Researcher: The target is a bacterial DNA breaking-rejoining protein, or possibly one domain of it: MTRLFLSLVAALLAANTVLADDIRTERVRFHKGASSATVEGRIRGYESVDYLLGAREGQLMNVSMATDNRSNYFNVIAPGKTNEAMFIGSISGNQFEGTLPASGDYKIRVYLMRNAARRDEAAKYRLEMIVN

The starting nanobody, numbered sequentially along its chain, is: QVQLVETGGGLVQPGGSLRLSCAASGFNIDDYNMGWARQVPGKGLEWVSYIDDKGDMYYQDSVKGRFTISRDNAKSTVYLQMNSLKPEDTAVYYCATASGSNFSAFGFDSWGQGTQVTVSS

A model of the two together, with the target as the first chain:
């Protein structure tokens, strides 16, 4: 229970840091009749958040993010994809507009670039999502 | 000295496959977005695919389902597996590192000499 249990707890904490603290999923809900939503959030280090946004093929989606960290970005991933993105923010910026190729849950994946994550930087952000 | 060297191009029949490699030196690719662009005869440069530092991937519509980008950070190498090749995939392919948020602006220090891919029967 002593050093070996502390090593197990440390390994579990490291595993928790990789698995539990790095990824979470949150459903975006529009108010009745609304076509937009705003979310405020925070991430630190290797954390990422997948915001699930239901939409239909052919709709126009707009996503923008304001943030206090220059390394904080978002990607847009279409339904049924895991790592294939239709938009990568660290390449194209924090503003996305696109006609949607499929119906279902879109992931808006918010993260810090790897070098900032390694430095344990934090970001506070405001994410605005519009589907018309 | 940033250096990107593309290999693996060649002549292939329609429906064939090629694997392009991009060896990077002079910087740590772990922290960089990487990509492949191509210059099709009679057209300008266009992005084909990129992979971010988290491993999320983007593909232009004309190559989705046929091409796969990957990275091996331990070997400082980026790959483009090209399957079901078509004559319209004929181009010079360039490996590039993305710098900043404007991926459409290719810096000369950010890409190699290119490798020719020719798809012809």
């Amino acid at each position: 229970m002593t050093r070996l249990f502390l090593s197990l707890v440390a390994a579990l904490l490291a595993a928790n840091t990789v698995l539990a603290d790095d990824i979470r999923t949150e459903r975006v809900r529009f108010h009745k009749g609304a076509s937009s939503a705003t979310v405020e959030g925070r991430i630190r280090g290797y954390e990422s958040v997948d915001y699930l946004l239901g939409a239909r093929e052919g709709q126009l989606m707009n996503v923008s993010m304001a943030t206090d960290n220059r390394s904080n970005y978002f990607n847009v991933i279409a339904p049924g994809k895991t790592n294939e993105a239709m938009f990568i923010g660290s390449i194209s910026g924090n503003q996305f507009e696109g006609t949607l190729p499929a119906s279902g849950d879109y992931k808006i994946r918010v993260y810090l670039m790897r070098n900032a994550a390694r430095r344990d930087e934090a970001a506070k952000y405001r994410l605005e999502m519009i589907v018309n | 000295q940033v250096q990107l060297v593309e290999t693996g191009g060649g002549l292939v029949q329609p429906g064939g496959s090629l694997r392009l490699s991009c060896a990077a030196s002079g910087f740590n690719i772990d922290d960089y977005n990487m990509g492949w662009a191509r210059q099709v005869p009679g057209k300008g440069l266009e992005w084909v695919s990129y992979i971010d530092d988290k491993g999320d991937m983007y593909y232009q519509d004309s190559v989705k389902g046929r091409f796969t980008i990957s990275r091996d950070n331990a070997k400082s190498t980026v790959y483009l597996q090209m399957n079901s090749l078509k004559p319209e995939d004929t181009a010079v392919y360039y490996c590039a590192t993305a710098s900043g948020s404007n991926f459409s602006a290719f810096g000369f220090d950010s890409w190699g000499q290119g490798t020719q891919v020719t798809v012809s029967s």

Modeller: Every structure and binding effect here is a computed prediction, with no laboratory measurement behind it.

Researcher: What do the binder mutations Tyr50Phe and Asp56Tyr do in CDR2? Tyr50 rests against the target's Ile91, while Asp56 hydrogen-bonds to its Asn75 and Asn83 and forms a salt bridge with its Arg109.

Modeller: The pair is predicted to be damaging, so the start remains the best design so far. Phe50 still meets Ile91. Tyr56 lies against the target's Ile77, Asn83 and Ala85 and hydrogen-bonds to Arg109. Its bulk may fit poorly, though either mutation could be responsible.

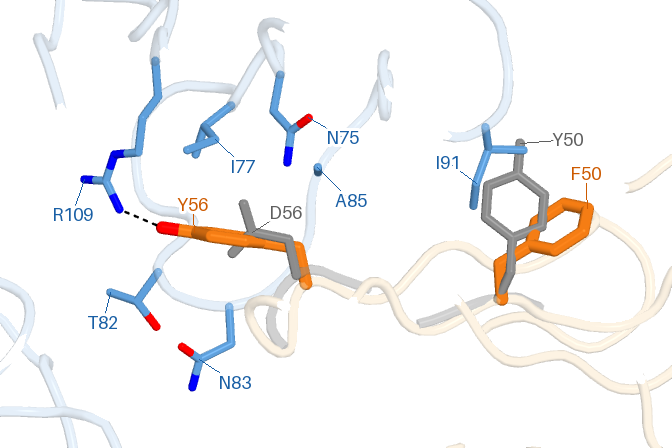
Asp56Tyr and Tyr50Phe near the target's Asn83, Ile91 and Arg109, with old side chains gray, new ones orange and target residues blue. The close-ups each come from a single predicted structure, whose polar contacts are dashed; only those that persist from model to model count as bonds in the text.

Researcher: What about Asp56Thr, Tyr59Gln and Phe103Met? Tyr59 contacts the target's Glu84, and Phe103, in CDR3, its Ile91.

Modeller: These are predicted to be severely damaging. Thr56 touches the target's Ala85 and Ile88, Gln59 only grazes Glu84, and Met103 finds no lasting partner. With so much changed, the cause is unclear.

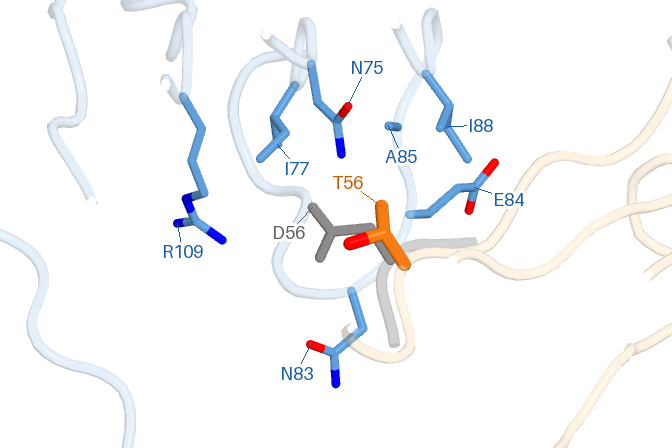
Asp56Thr beside the target's Asn75, Ala85 and Ile88.

Researcher: And Tyr50Val with Asp56Ser, shrinking the residues that face the target's Ile91 and Asn75?

Modeller: That design is predicted to be damaging. Val50 keeps the Ile91 contact, but Ser56 only brushes the target. Both replacements of Tyr50 lack its hydroxyl, which might matter, although position 56 changes alongside each.

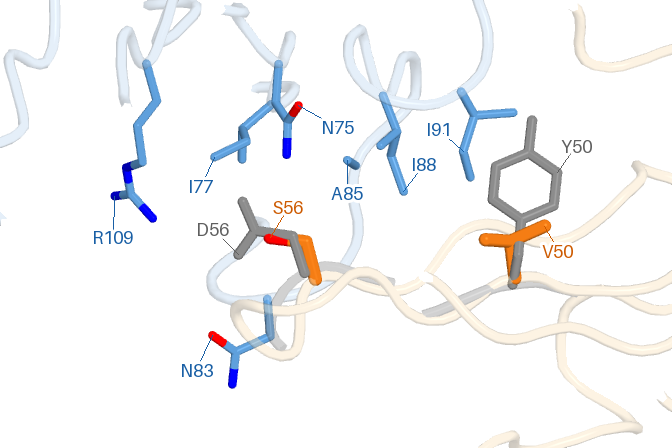
Asp56Ser and Tyr50Val with the target's Asn75, Asn83 and Ile91.

Researcher: How do Asp53Gly and Ser101Tyr fare? Asp53 lies against the target's Met113 and Arg114, hydrogen-bonding to the latter's backbone. Ser101 skims its Ile91 to Gly93.

Modeller: They are predicted to be heavily damaging, and no reliable binding arrangement emerges. Glycine may remove an anchor and loosen CDR2, but the tyrosine could contribute too.

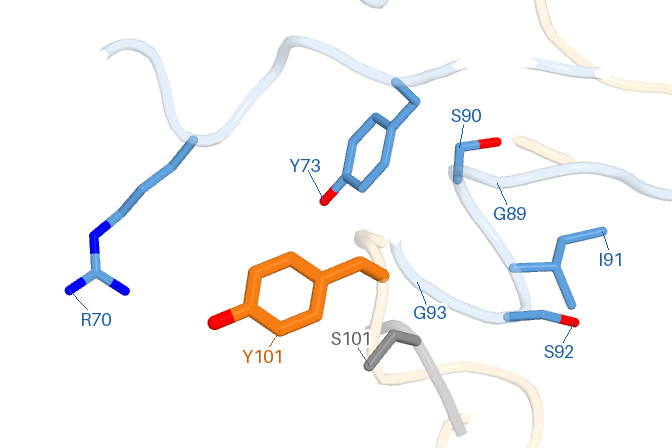
Ser101Tyr near the target's Tyr73 and Gly89 to Gly93.

Researcher: Take Asp52Glu and Tyr58Leu. Asp52 hydrogen-bonds to the target's Asn75 and touches its Ile88, and Tyr58 covers its Met86 and Ile88.

Modeller: Both together are predicted to be tolerated, without gain, so neither is kept. Leu58 preserves the nonpolar contacts, and the longer Glu52 adds hydrogen bonds to the target's Ser90 and Tyr111. The binder's Asn33 and Phe103 lose touch with Ile91, perhaps cancelling any benefit.

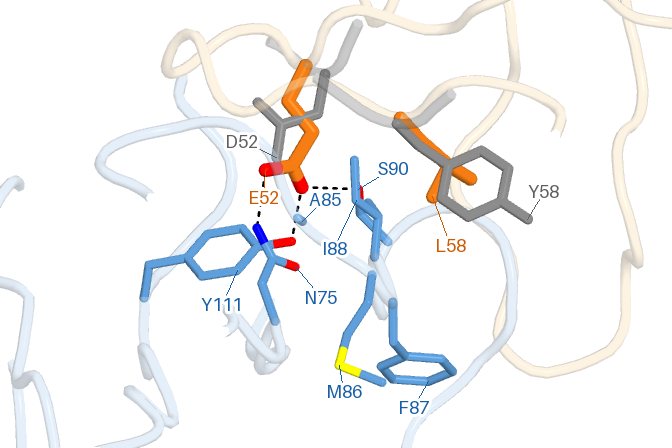
Asp52Glu and Tyr58Leu among the target's Asn75, Met86, Ile88 and Tyr111.

Researcher: What of Asn33Ile, Met57Tyr and Tyr58Asp? Asn33, in CDR1, hydrogen-bonds to the target's Ser90 and touches its Ile91. Met57 pairs backbone to backbone with its Asn83 and Ala85, next to Tyr58's nonpolar patch.

Modeller: The trio is predicted to be very damaging, leaving the binder's placement uncertain. Isoleucine's side chain cannot hydrogen-bond, and aspartate puts charge by a greasy surface. Either might be the cause.

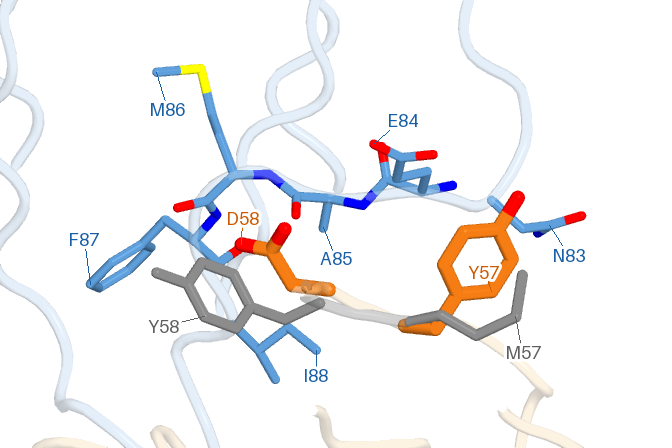
Met57Tyr and Tyr58Asp laid onto the earlier design's pose, by the target's Asn83 to Ile88.

Researcher: Consider Ile29Phe, Asp30Glu and Phe103Glu. Ile29 has no stable target contact, Asp30 hardly reaches the target's Arg114, and Phe103 leans on its Ile91.

Modeller: This set is predicted to be advantageous, and all three enter the best design so far. Glu30 forms a salt bridge with Arg114, plausibly through its extra reach, while Phe29 and Glu103 make no persistent contact. The bridge may explain the gain, but no mutation is isolated.

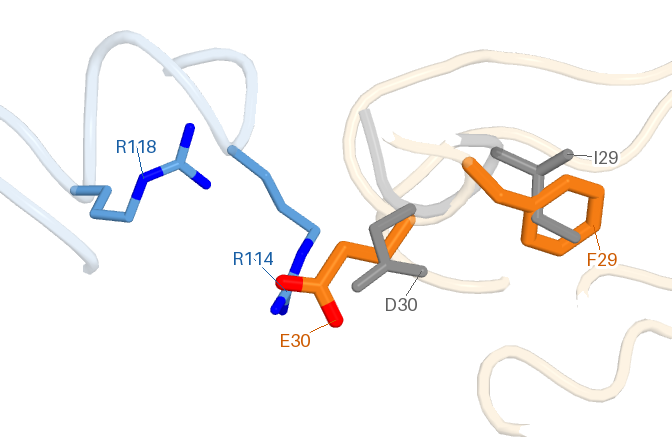
Asp30Glu and Ile29Phe with the target's Arg114 and Arg118.

Researcher: On that background, what do Asp31Glu and Asp52Val do? Asp31 touches the target's Asn115 and forms a salt bridge with its Arg118, and Asp52 bonds to its Asn75.

Modeller: They are predicted to be strongly damaging. Glu31 keeps both contacts, but Val52 retains only Ile88, and the binder's Asp56 loses its bond to the target's Asn83. Since glutamate is tolerated at 52, a hydrogen-bonding group probably matters there.

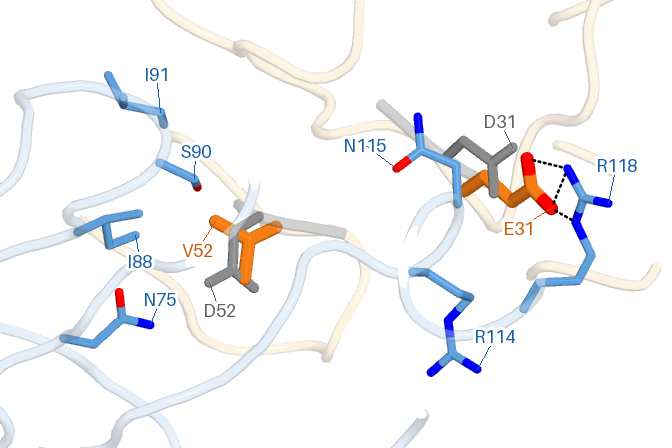
Asp31Glu and Asp52Val with the target's Asn75, Ile88, Asn115 and Arg118.

Researcher: And Asp56Ala with Met57Phe? Asp56 has its polar contacts, and Met57 lies against the target's Asn83.

Modeller: The pair is predicted to be tolerated, leaving the best design so far unchanged. Ala56 makes only glancing contacts, while Phe57 keeps the backbone pairing and also reaches the target's Glu84. Asp56's salt bridge therefore seems dispensable.

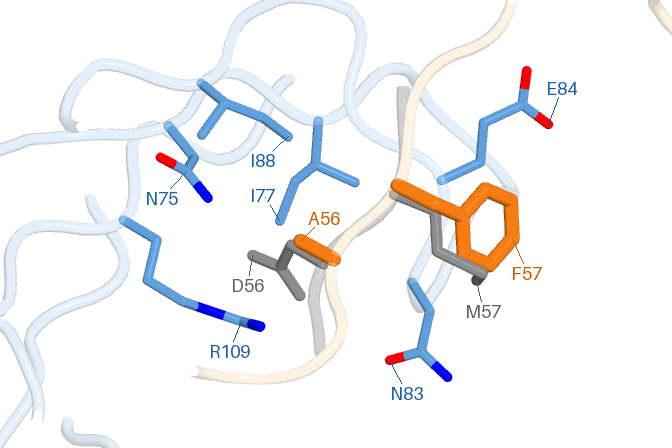
Met57Phe and Asp56Ala near the target's Asn83, Glu84 and Arg109.

Researcher: Suppose Met57Phe comes with Ser101Trp, where the serine just grazes the target's Tyr73 and Ser90.

Modeller: That combination is predicted to be advantageous and becomes the best design so far. Trp101 spreads over the target's Tyr73 and Ser90 to Gly93, with backbone-mediated hydrogen bonds to Tyr73, Ser90 and Ser92. Phe57 again reaches Glu84. Both rings add contact surface, so they may share the credit.

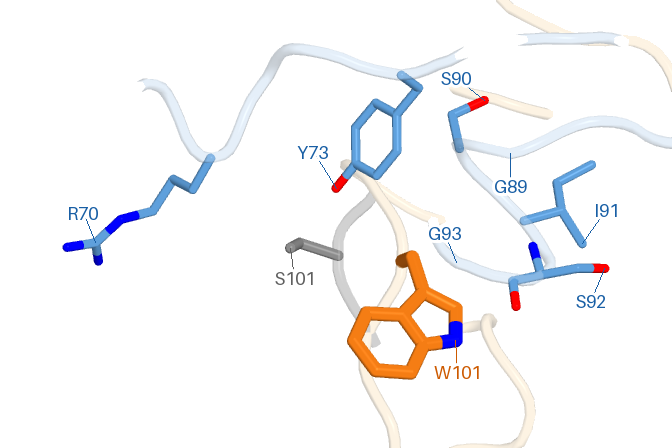
Ser101Trp beside the target's Tyr73 and Ser90 to Gly93.

Researcher: What about Asp56Thr with Gly100Ile? Asp56 still bonds to the target's Asn75, Asn83 and Arg109, and Gly100 lightly touches its Tyr73, Ser90 and Met113.

Modeller: Here the mutations are predicted to be damaging. Thr56 rests on the target's Ala85 and Ile88. Ile100 contacts its Tyr73 and Ile91 to Gly93, while the binder's Trp101 loses Tyr73 and its Ser90 backbone bond. A branched side chain may distort CDR3.

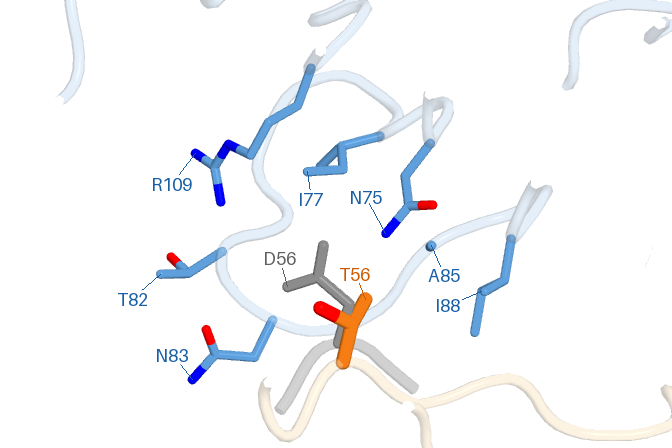
Asp56Thr among the target's Asn75, Ala85, Ile88 and Arg109.

Researcher: How about Lys54Gly and Trp101Met? Lys54 touches the target's Tyr111 and Arg114 and bonds to its Leu112 backbone, and Trp101 covers the Tyr73 patch.

Modeller: They are predicted to be tolerated, though not carried forward. Gly54 merely brushes Arg114, and Met101 has no steady partner. The contacts don't explain why so much can go, which cautions against calling tryptophan essential.

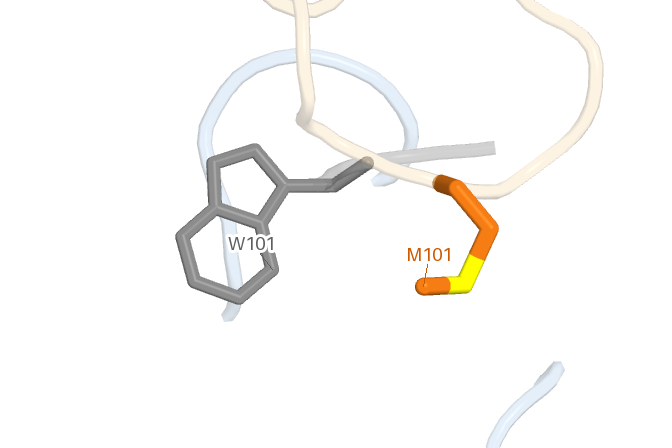
Trp101Met, with the old binder laid onto the new pose and no target residue close enough to draw.

Researcher: What happens with Asp53Asn and Gly107Ala? Asp53 bonds to the target's Arg114 backbone, and Gly107, in CDR3, skims its Ile91.

Modeller: The two are predicted to be severely damaging. Asn53 stays against the target's Met113 and Arg114 without that bond, and the binder's Lys54 loses its Leu112 bond. Ala107 still scarcely touches Ile91. As with Asp53Gly, losing the carboxylate is a plausible cause, though neither change comes alone.

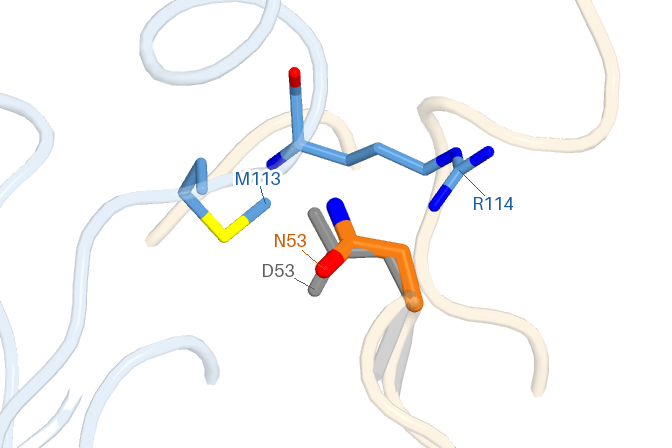
Asp53Asn by the target's Met113 and Arg114, with the old binder laid onto the new pose.

Researcher: And Asp31Val, Asp56Tyr and Gly100Glu? The aspartates pair with the target's Arg118 and Arg109 respectively, and Gly100 sits near its Met113.

Modeller: This design is predicted to be heavily damaging. Val31 touches the target's Arg114 and Asn115 but cannot form the salt bridge. Tyr56 hydrogen-bonds to Arg109, and Glu100 bonds to the target's Ser71 and contacts Met113. Lost charge at 31 and added bulk elsewhere could all contribute.

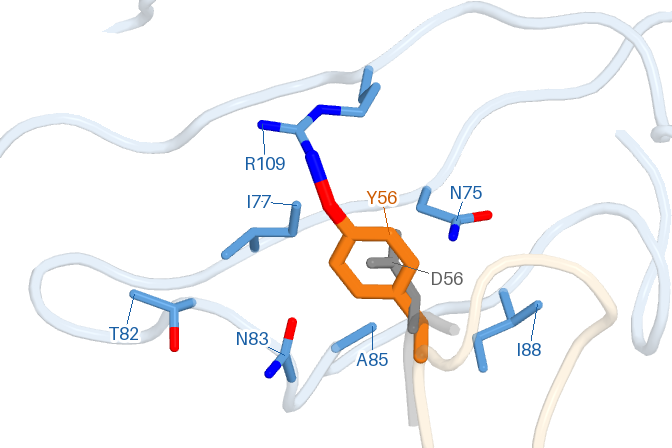
Asp56Tyr near the target's Asn83 and Arg109.

Researcher: What of Asn33Asp, Phe57Ser and Tyr59Phe? Asn33 holds the target's Ser90 and Ile91, and both rings contact its Glu84.

Modeller: Together they are predicted to be very damaging. Asp33 bonds to Ser90 but loses that residue's backbone, possibly for lack of an amide donor, and leaves Ile91. Ser57 retains only the backbone pairing, while Phe59 still meets Glu84. That points tentatively to positions 33 and 57.

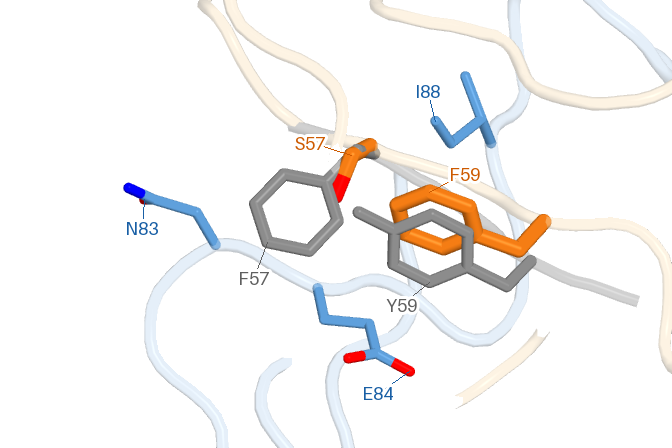
Phe57Ser and Tyr59Phe beside the target's Asn83, Glu84 and Ile88.

Researcher: How do Asp56Ala and Tyr58Asn compare? Asp56 has its usual polar partners, and Tyr58 rests on the target's Met86.

Modeller: They are predicted to be advantageous, and both join the best design so far. Ala56 and Asn58 only brush the target around Ala85 and Ile88, so the contacts don't account for the gain. Smaller side chains might let the intervening Phe57 settle better.

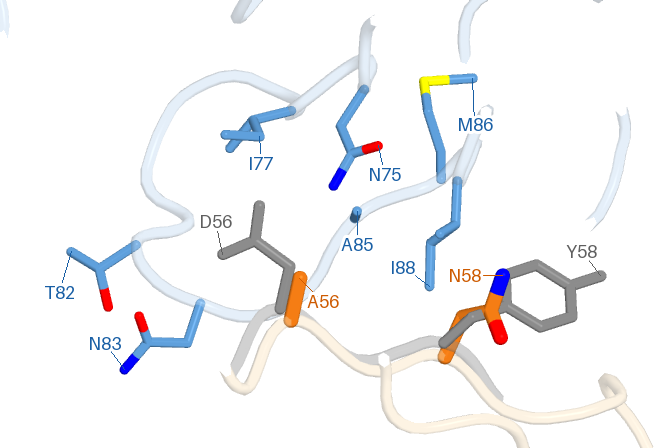
Asp56Ala and Tyr58Asn with the target's Asn75, Asn83, Met86 and Ile88.

Researcher: What about Ser99His and Gly100Val? Both old residues graze the target's Met113, and Gly100 also its Tyr73 and Ser90.

Modeller: The pair is predicted to be strongly damaging. His99 hardly touches Ser90. Val100 takes over the Tyr73 contact and Ser90 backbone bond from the binder's Trp101. Every replacement of Gly100 accompanies a setback, suggesting the loop needs glycine's flexibility or small size.

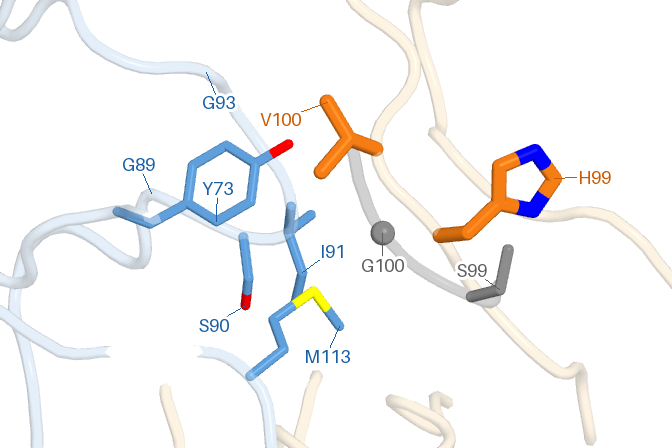
Gly100Val and Ser99His near the target's Tyr73, Ser90 and Met113.

Researcher: Which design is best overall?

Modeller: The one carrying Ile29Phe, Asp30Glu, Asp56Ala, Met57Phe, Tyr58Asn, Ser101Trp and Phe103Glu, which is predicted to bind far better than the start, with a confidently modelled interface: QVQLVETGGGLVQPGGSLRLSCAASGFNFEDYNMGWARQVPGKGLEWVSYIDDKGAFNYQDSVKGRFTISRDNAKSTVYLQMNSLKPEDTAVYYCATASGWNESAFGFDSWGQGTQVTVSS

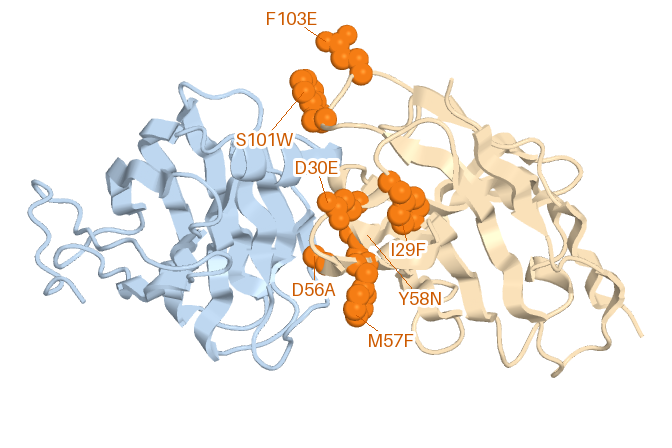
The final complex, with the target pale blue, the binder pale orange and side chains that differ from the start as orange spheres.

Researcher: So what does this target want from a binder?

Modeller: The predictions favor acidic binder residues at 30 and 31, facing the target's Arg114 and Arg118, and Asp53 against its Arg114 backbone. They favor Asn33 and Tyr50 at the target's Ser90 and Ile91, and a carboxylate at 52 for its Asn75. Binder position 57 pairs with the target's backbone at Asn83 and Ala85 and suits phenylalanine, flanked by small Ala56 and neutral Asn58. The binder's framework Lys64 adds a salt bridge to the target's Glu84. Trp101 covers the target's Tyr73 and Ser90 to Gly93, although methionine is tolerated there alongside Lys54Gly.

They disfavor replacing the binder's Asn33, Asp53 or Gly100, valine at 31 or 52, and tyrosine, threonine or serine at 56. Because the mutations always come in groups, each preference remains an inference.